We begin with a nanobody whose place on its target is unsettled: the modelling finds no convincing way to seat it. The target is a type 1 glutamine amidotransferase from Weizmannia acidilactici, possibly just one domain of it. Every structure and binding effect described here is predicted by computer, not measured.

Target sequence: MNIETEIGWFPVRFTEESLHHPYFKTFQASPDVLHWHGDTFTIPDGAVVLASSEACKNQAFLYGTNIVAFQFHPEVTEKIFQNFLIHAKEDLQLTGTYIQNEETMHAKMPDLSEIRRQFTAFLNAFSLSR

Starting nanobody: QVQLVESGGGLVQAGGSLKVSCAASGRTSSILIMAWFRQAPGKEREFVSGIFRDGNPNYADSVKGRFTISRDNTKNTVSLQMDSLKPEDTAVYYCAAIAGFPGPGGGIILLNYWGQGTQVTVSS

The two are predicted to dock like this:
């Protein structure tokens, strides 16, 4: 179902609604995030769409108060990134408009501490109590 | 699925210390973060501390410098050492976990899990 494969560091754009939402207002409006996908989810009936990118319109949704789906990886650490490079090594041979090679991914890696700060703030807000 | 069981709550005098622990079982390899929340009577449940799989901790401002979270990935246990306790710390303390699962096209789906809670009471 995905139109475009995304591998590497690309921005997502949170919707205006999500920028005012208690869970998602802690993200900057268009953070650079790790992508590693060639397909995407459909938006379930009753879910709220939260983010998109040029390559993929369905980047995030919230269903009810307790199910959040991201098509990208806000949980990324240096170790998680290295695990992608190791375990998805065959994908590194792909090319495309939204596909970075390994050299480019290392060069364009954002400040992972900032991504972690935003994701941690999101987790703090995410309705664990609800 | 993931199950969480807290232990270690109790009664302690102000200025004292107490350690609470949470044991996770089930699909524990999917757990991204384990956290402690607390709820005092008549108040909303609030975040206390969390810890990522890699051991990186986070704390609410009200407990920084007094509470220490630690995680043992081999035992799937998270602990919260609570020092310099105040009566305001009295609450039911809940262990929580957020697990991440691969999405059908990639990415991550996040689900939360809760324990039953353990009472911490700090007397003056």
């Amino acid at each position: 179902m995905n139109i475009e494969t995304e591998i590497g560091w690309f921005p997502v754009r949170f919707t205006e609604e999500s920028l005012h939402h208690p869970y998602f207002k802690t993200f900057q409006a268009s953070p650079d995030v790790l992508h590693w996908h060639g397909d995407t989810f459909t938006i379930p009936d009753g879910a709220v769409v939260l983010a998109s990118s040029e390559a993929c319109k369905n980047q995030a949704f919230l269903y009810g108060t307790n199910i959040v789906a991201f098509q990208f990886h806000p949980e990324v650490t240096e170790k998680i990134f290295q695990n992608f490079l190791i375990h998805a090594k065959e994908d590194l041979q792909l090319t495309g408009t939204y596909i970075q090679n390994e050299e480019t991914m290392h060069a364009k890696m954002p400040d992972l501490s900032e991504i972690r700060r935003q994701f941690t703030a999101f987790l703090n807000a995410f309705s664990l109590s609800r | 699925q993931v199950q969480l069981v807290e232990s270690g709550g109790g009664l302690v005098q102000a200025g004292g210390s107490l350690k609470v622990s949470c044991a996770a079982s089930g699909r524990t390899s999917s757990i991204l973060i384990m956290a402690w929340f607390r709820q005092a009577p008549g108040k909303e449940r609030e975040f206390v501390s969390g810890i990522f799989r890699d051991g990186n901790p986070n704390y609410a401002d009200s407990v920084k410098g007094r509470f220490t979270i630690s995680r043992d990935n081999t035992k799937n246990t998270v602990s919260l050492q609570m020092d310099s306790l105040k009566p305001e710390d009295t609450a039911v303390y809940y262990c929580a976990a957020i697990a991440g699962f691969p999405g059908p096209g990639g990415g991550i789906i996040l689900l939360n899990y809760w324990g039953q809670g353990t009472q911490v009471t700090v007397s003056s």

Residues are numbered sequentially along each chain, not by an antibody scheme. Replacements are always in the nanobody, and each variant is compared with the parent, the best design so far.

## Positions 52, 105 and 107

The first variant changes phenylalanine 52 to tryptophan in CDR2, and glycine 105 to histidine and glycine 107 to tryptophan in CDR3. None has known contacts. The modelled interface deteriorates, and the added bulk brings no reliable pose.

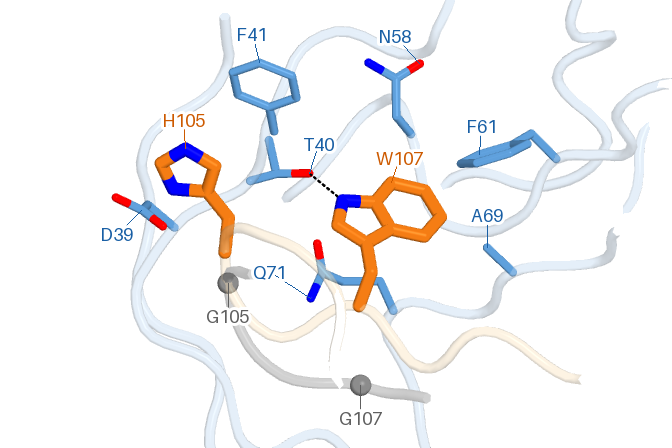
Glycine 105 to histidine and glycine 107 to tryptophan near target Asp39, Thr40 and Gln71, with old side chains gray, new ones orange and target residues blue. Only one of the repeated predictions is pictured each time, with dashes for its possible hydrogen bonds; some don't hold up in repeat predictions, and the text doesn't count them.

## Position 106

Next comes glycine 106 to phenylalanine, in the same unplaced CDR3. Here the modelled interface deteriorates too, with no trustworthy contacts to explain why.

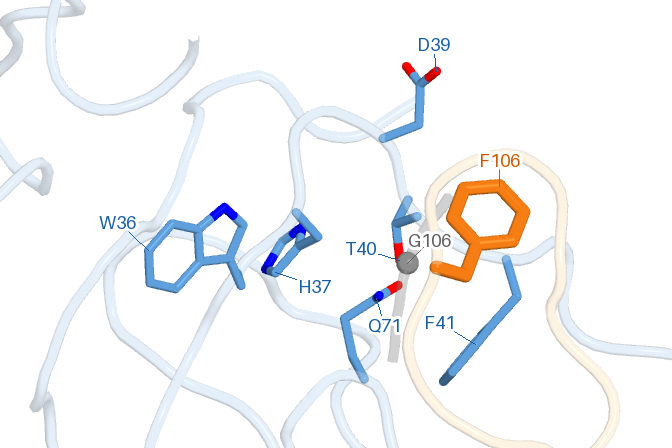
Glycine 106 to phenylalanine, with target Trp36, His37 and Asp39.

## Position 107

Changing glycine 107 to aspartate puts a charge where no partner is known. The modelled interface worsens, and the placement stays uncertain.

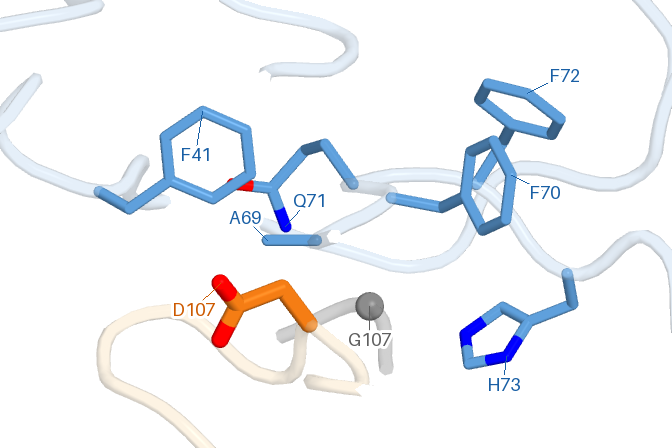
Glycine 107 to aspartate, with target Phe70, Gln71 and His73.

## Positions 52, 106 and 108

This variant combines phenylalanine 52 to aspartate, glycine 106 to serine and isoleucine 108 to methionine, all without established contacts. Together they make the modelled interface deteriorate. It remains too ill-defined to single out a cause.

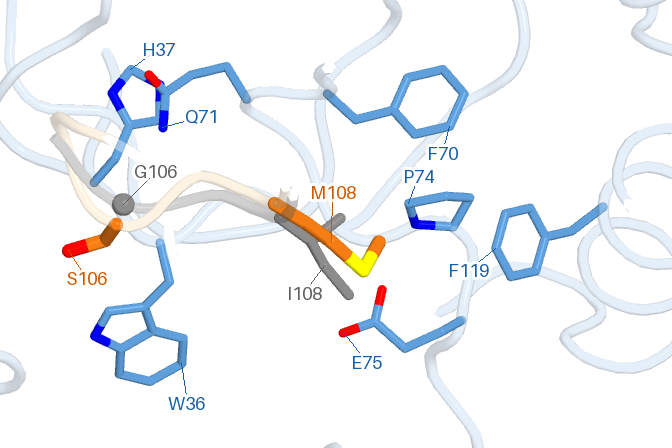
Glycine 106 to serine and isoleucine 108 to methionine, with target Trp36, Phe70 and Pro74.

## Positions 107, 110 and 111

Aromatic rings now enter the unanchored CDR3: glycine 107 to phenylalanine, leucine 110 to tyrosine and leucine 111 to tryptophan. The modelled interface is about the same, still without a dependable pose. The starting design remains the parent.

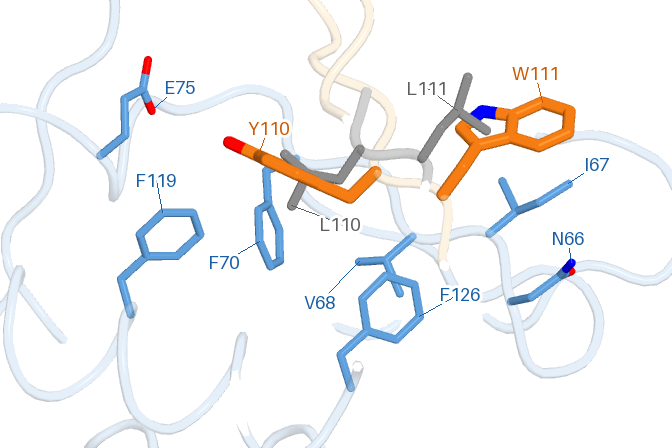
Leucine 110 to tyrosine and leucine 111 to tryptophan, with target Ile67, Phe70 and Phe126.

## Positions 52, 98 and 105

We change phenylalanine 52 to tyrosine and, in CDR3, isoleucine 98 to alanine and glycine 105 to serine, again with no known contacts. The modelled interface improves greatly, and this variant becomes the parent.

A defined pose appears. Tyr52 rests against the target's Thr120, and Ala98 against its Phe126, both helical residues. Ser105 meets target loop residues Asp39 and Thr40, while its backbone hydrogen-bonds to the target's Gln71. Small polar additions may suit these surfaces, but no replacement can take the credit alone.

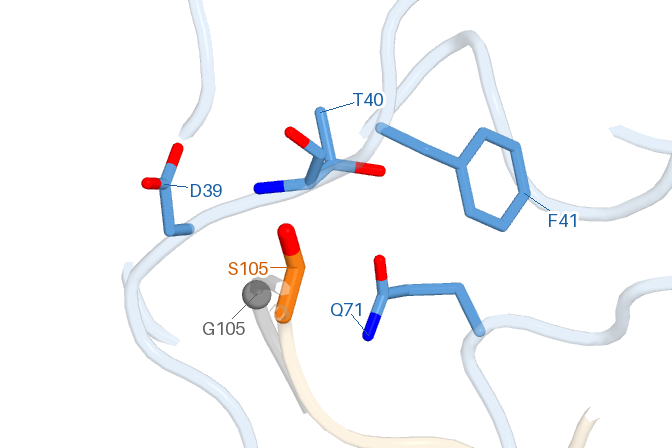
Glycine 105 to serine, with target Asp39, Thr40 and Gln71.

## Position 111

Leu111 lies against the target's Ile67, and we change leucine 111 to serine. The modelled interface holds steady, so the parent stays. Serine only grazes the target, while the nanobody's Trp114 gains a hydrogen bond to the backbone of target Ser129. The leucine's contact seems dispensable.

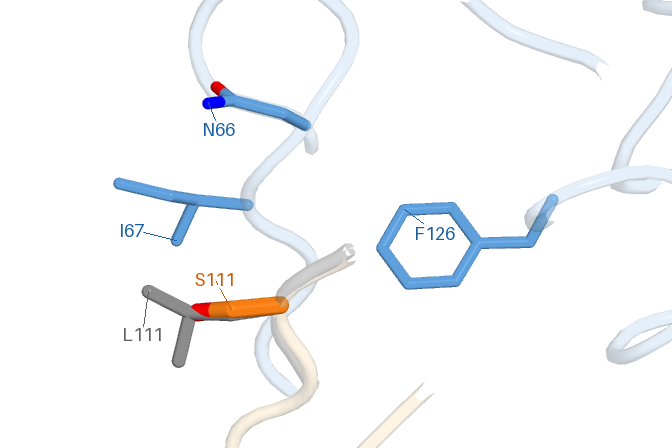
Leucine 111 to serine, with target Asn66, Ile67 and Phe126.

## Position 33

In CDR1, Ile33 touches the target's Leu123. With isoleucine 33 to tyrosine, the modelled interface improves by a wide margin, giving a new parent.

Tyr33 spreads across the target's Thr120, Leu123 and Asn124 and hydrogen-bonds to that asparagine. A ring tipped with a hydroxyl probably suits this partly greasy, partly polar helix face. The nanobody's Tyr52 also reaches target Arg116 and hydrogen-bonds to Thr120, and framework Arg45 meets target Leu128, although Ala98 loosens from target Phe126.

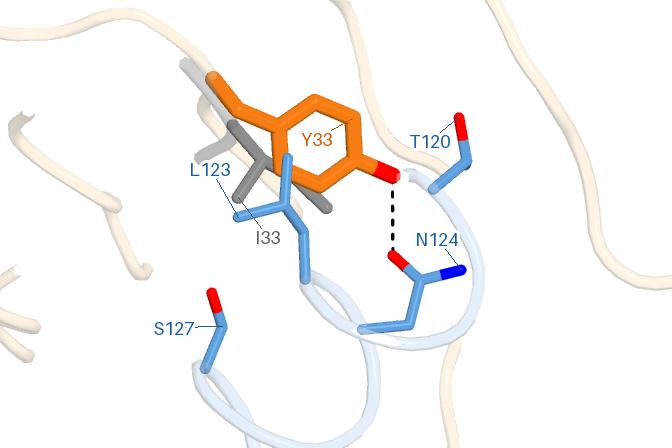
Isoleucine 33 to tyrosine, with target Thr120, Leu123 and Asn124.

## Positions 98, 101 and 111

Now we combine alanine 98 to isoleucine, phenylalanine 101 to leucine and leucine 111 to serine. Ala98 and Leu111 just brush the target around Phe126, and Phe101 has no lasting contact. The modelled interface is essentially unchanged.

Ile98 sits more closely on the target's Leu123, Phe126 and Ser127, but the nanobody's Tyr33 and Arg45 lose some packing. Gains and losses may cancel, and the parent is kept.

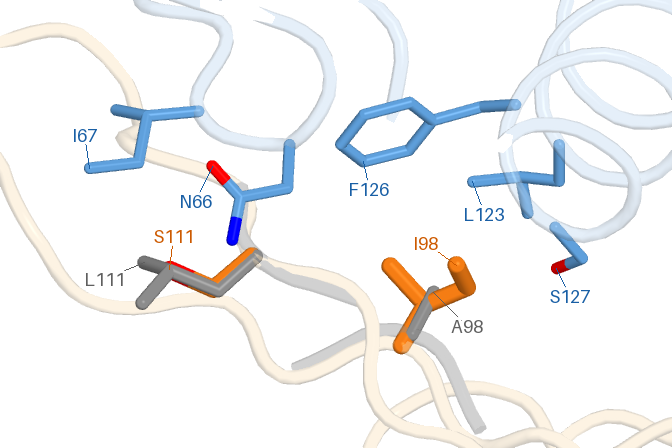
Alanine 98 to isoleucine and leucine 111 to serine, with target Ile67, Leu123 and Phe126.

## Positions 58, 101 and 111

CDR2's Asn58 skims the target's Thr120 and Asn124. Asparagine 58 to valine joins phenylalanine 101 to leucine and leucine 111 to serine, at positions with little or no contact. Again the modelled interface stays level. Val58 settles against target Thr120, apparently adding little.

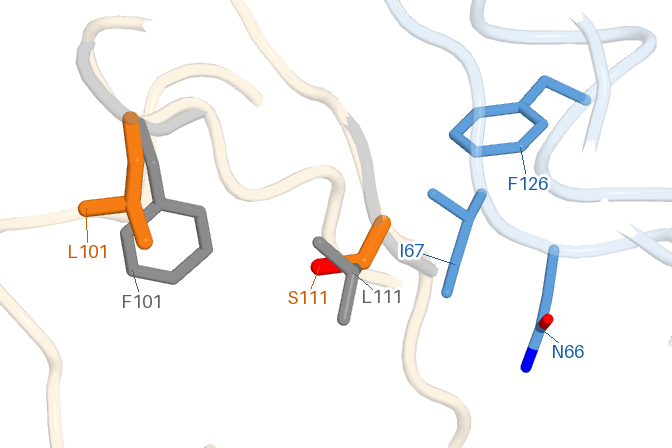
Phenylalanine 101 to leucine and leucine 111 to serine, with target Asn66, Ile67 and Phe126.

## Positions 33, 111 and 112

The replacements are tyrosine 33 to isoleucine, leucine 111 to valine and asparagine 112 to aspartate. Tyr33 covers the target helix, Leu111 is peripheral, and Asn112 touches target Asn66 and hydrogen-bonds to the backbone of Phe126. The modelled interface deteriorates sharply.

Ile33 keeps only the target's Leu123. Asp112 forms a salt bridge with target Arg130 but, lacking an amide donor, gives up the backbone bond. Given the earlier result at 33, losing tyrosine probably matters, though the other replacements may contribute.

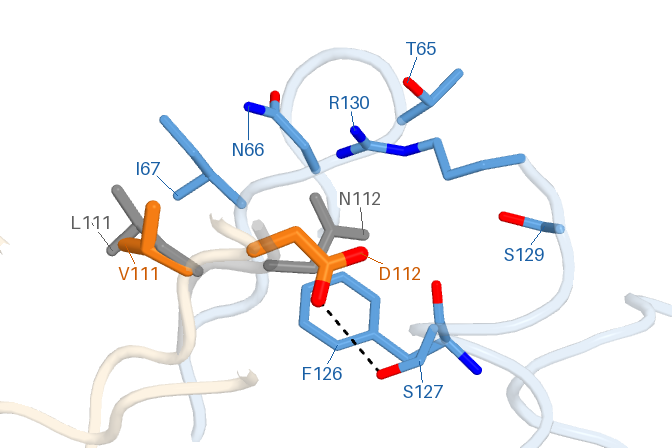
Leucine 111 to valine and asparagine 112 to aspartate, with target Asn66, Phe126 and Arg130.

## Position 111 with Tyr33 present

We try leucine 111 to serine alone in the current parent, where the leucine lightly touches target Asn66, Ile67 and Phe126. It makes no real difference to the modelled interface. Serine's contacts are faint too, suggesting a tolerant position.

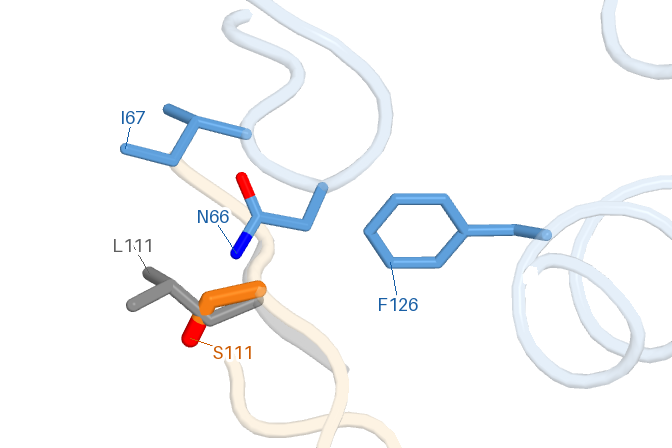
Leucine 111 to serine, beside target Asn66, Ile67 and Phe126.

## Position 107 in the seated loop

Gly107 hydrogen-bonds through its backbone to the target's His73. On changing glycine 107 to leucine, the modelled interface deteriorates badly.

Leucine finds the target's Phe41, Ala69 and Gln71, but the hydrogen bond disappears, and neighbouring Ile108 loses its packing against target Phe70, Pro74 and Glu75. The loop probably needs glycine's compactness or flexibility to lie this way.

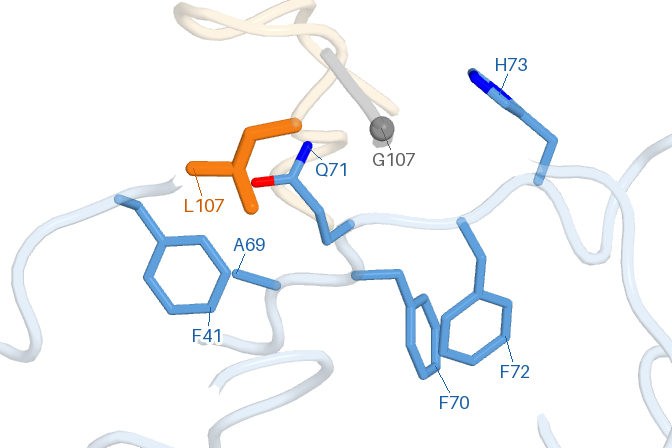
Glycine 107 to leucine, with target Phe41, Ala69, Gln71 and His73.

## Position 53

Arg53 in CDR2 has no persistent partner. Changing arginine 53 to serine leaves the modelled interface much as it was. Serine finds no partner either, which likely explains the indifference.

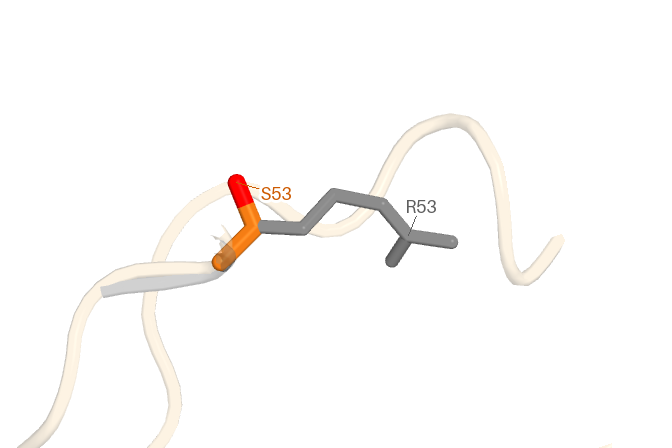
Arginine 53 to serine, with no target residue near enough to draw.

## Position 110

Leu110 nestles among the target's Phe70, Phe119, Phe122 and Phe126, its backbone paired with strand residue Val68. We change leucine 110 to arginine, and the modelled interface deteriorates severely.

The pose shifts, leaving Arg110 only glancing off target Asn66, and the nanobody's Leu32 and Ser105 lose contacts. New backbone bonds form along the strand without making up the loss. The likely cause is that a charge cannot be comfortably buried among phenylalanines.

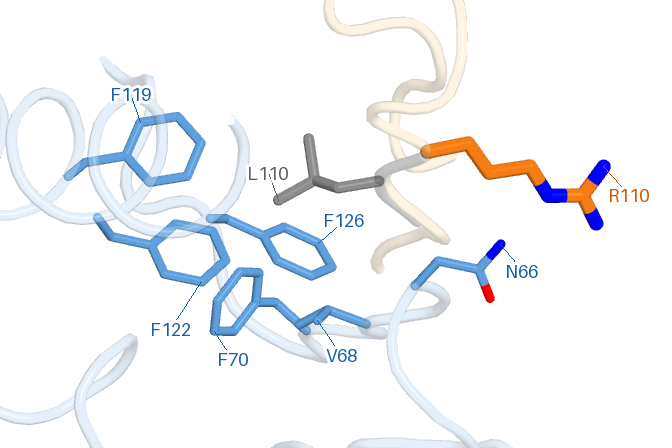
Leucine 110 to arginine, with target Phe70, Phe119, Phe122 and Phe126.

## Position 103

Gly103 in CDR3 makes no regular contact. After glycine 103 to serine, the modelled interface is neither better nor worse. Ser103 also stays free, while nearby Ser105 trades a hydrogen bond to target Thr40 for one to Gln71, perhaps an even exchange.

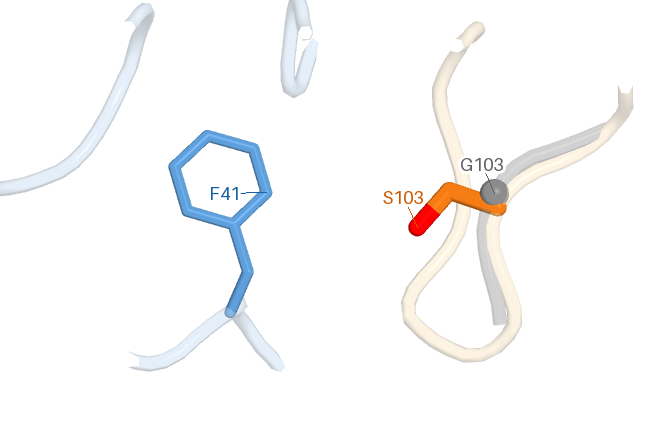
Glycine 103 to serine, with target Phe41.

## What the target wants

The best design carries Tyr33, Tyr52, Ala98 and Ser105. Its modelled interface is confident and greatly improved over the start.

Final nanobody: QVQLVESGGGLVQAGGSLKVSCAASGRTSSILYMAWFRQAPGKEREFVSGIYRDGNPNYADSVKGRFTISRDNTKNTVSLQMDSLKPEDTAVYYCAAAAGFPGPSGGIILLNYWGQGTQVTVSS

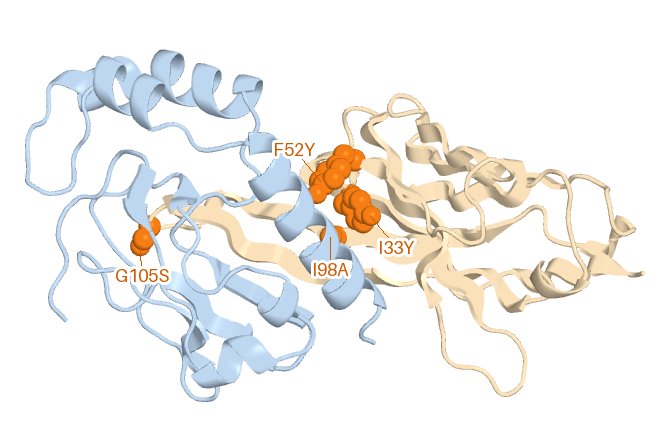
The final complex, with the target pale blue, the nanobody pale orange and side chains that differ from the start as orange spheres.

The predictions favor aromatic side chains with hydroxyls at nanobody positions 33 and 52, covering the target helix and hydrogen-bonding to Asn124 and Thr120. The evidence is most direct for 33. Framework Phe37, Arg45, Phe47 and Trp114 extend this contact toward the target's C-terminus.

In CDR3, they favor a hydrophobic leucine at 110 for the target's phenylalanine cluster, and glycine at 107, with the backbones of 108 and 110 paired to the target strand. Small, polar Ser105 and the amide of Asn112 add hydrogen bonds on either side, though neither is tested alone.

Nanobody positions 53, 103 and 111 tolerate serine, and 98 appears to accept alanine or isoleucine. For predicted binding, avoid a charge at 110, bulk at 107 and the loss of Tyr33.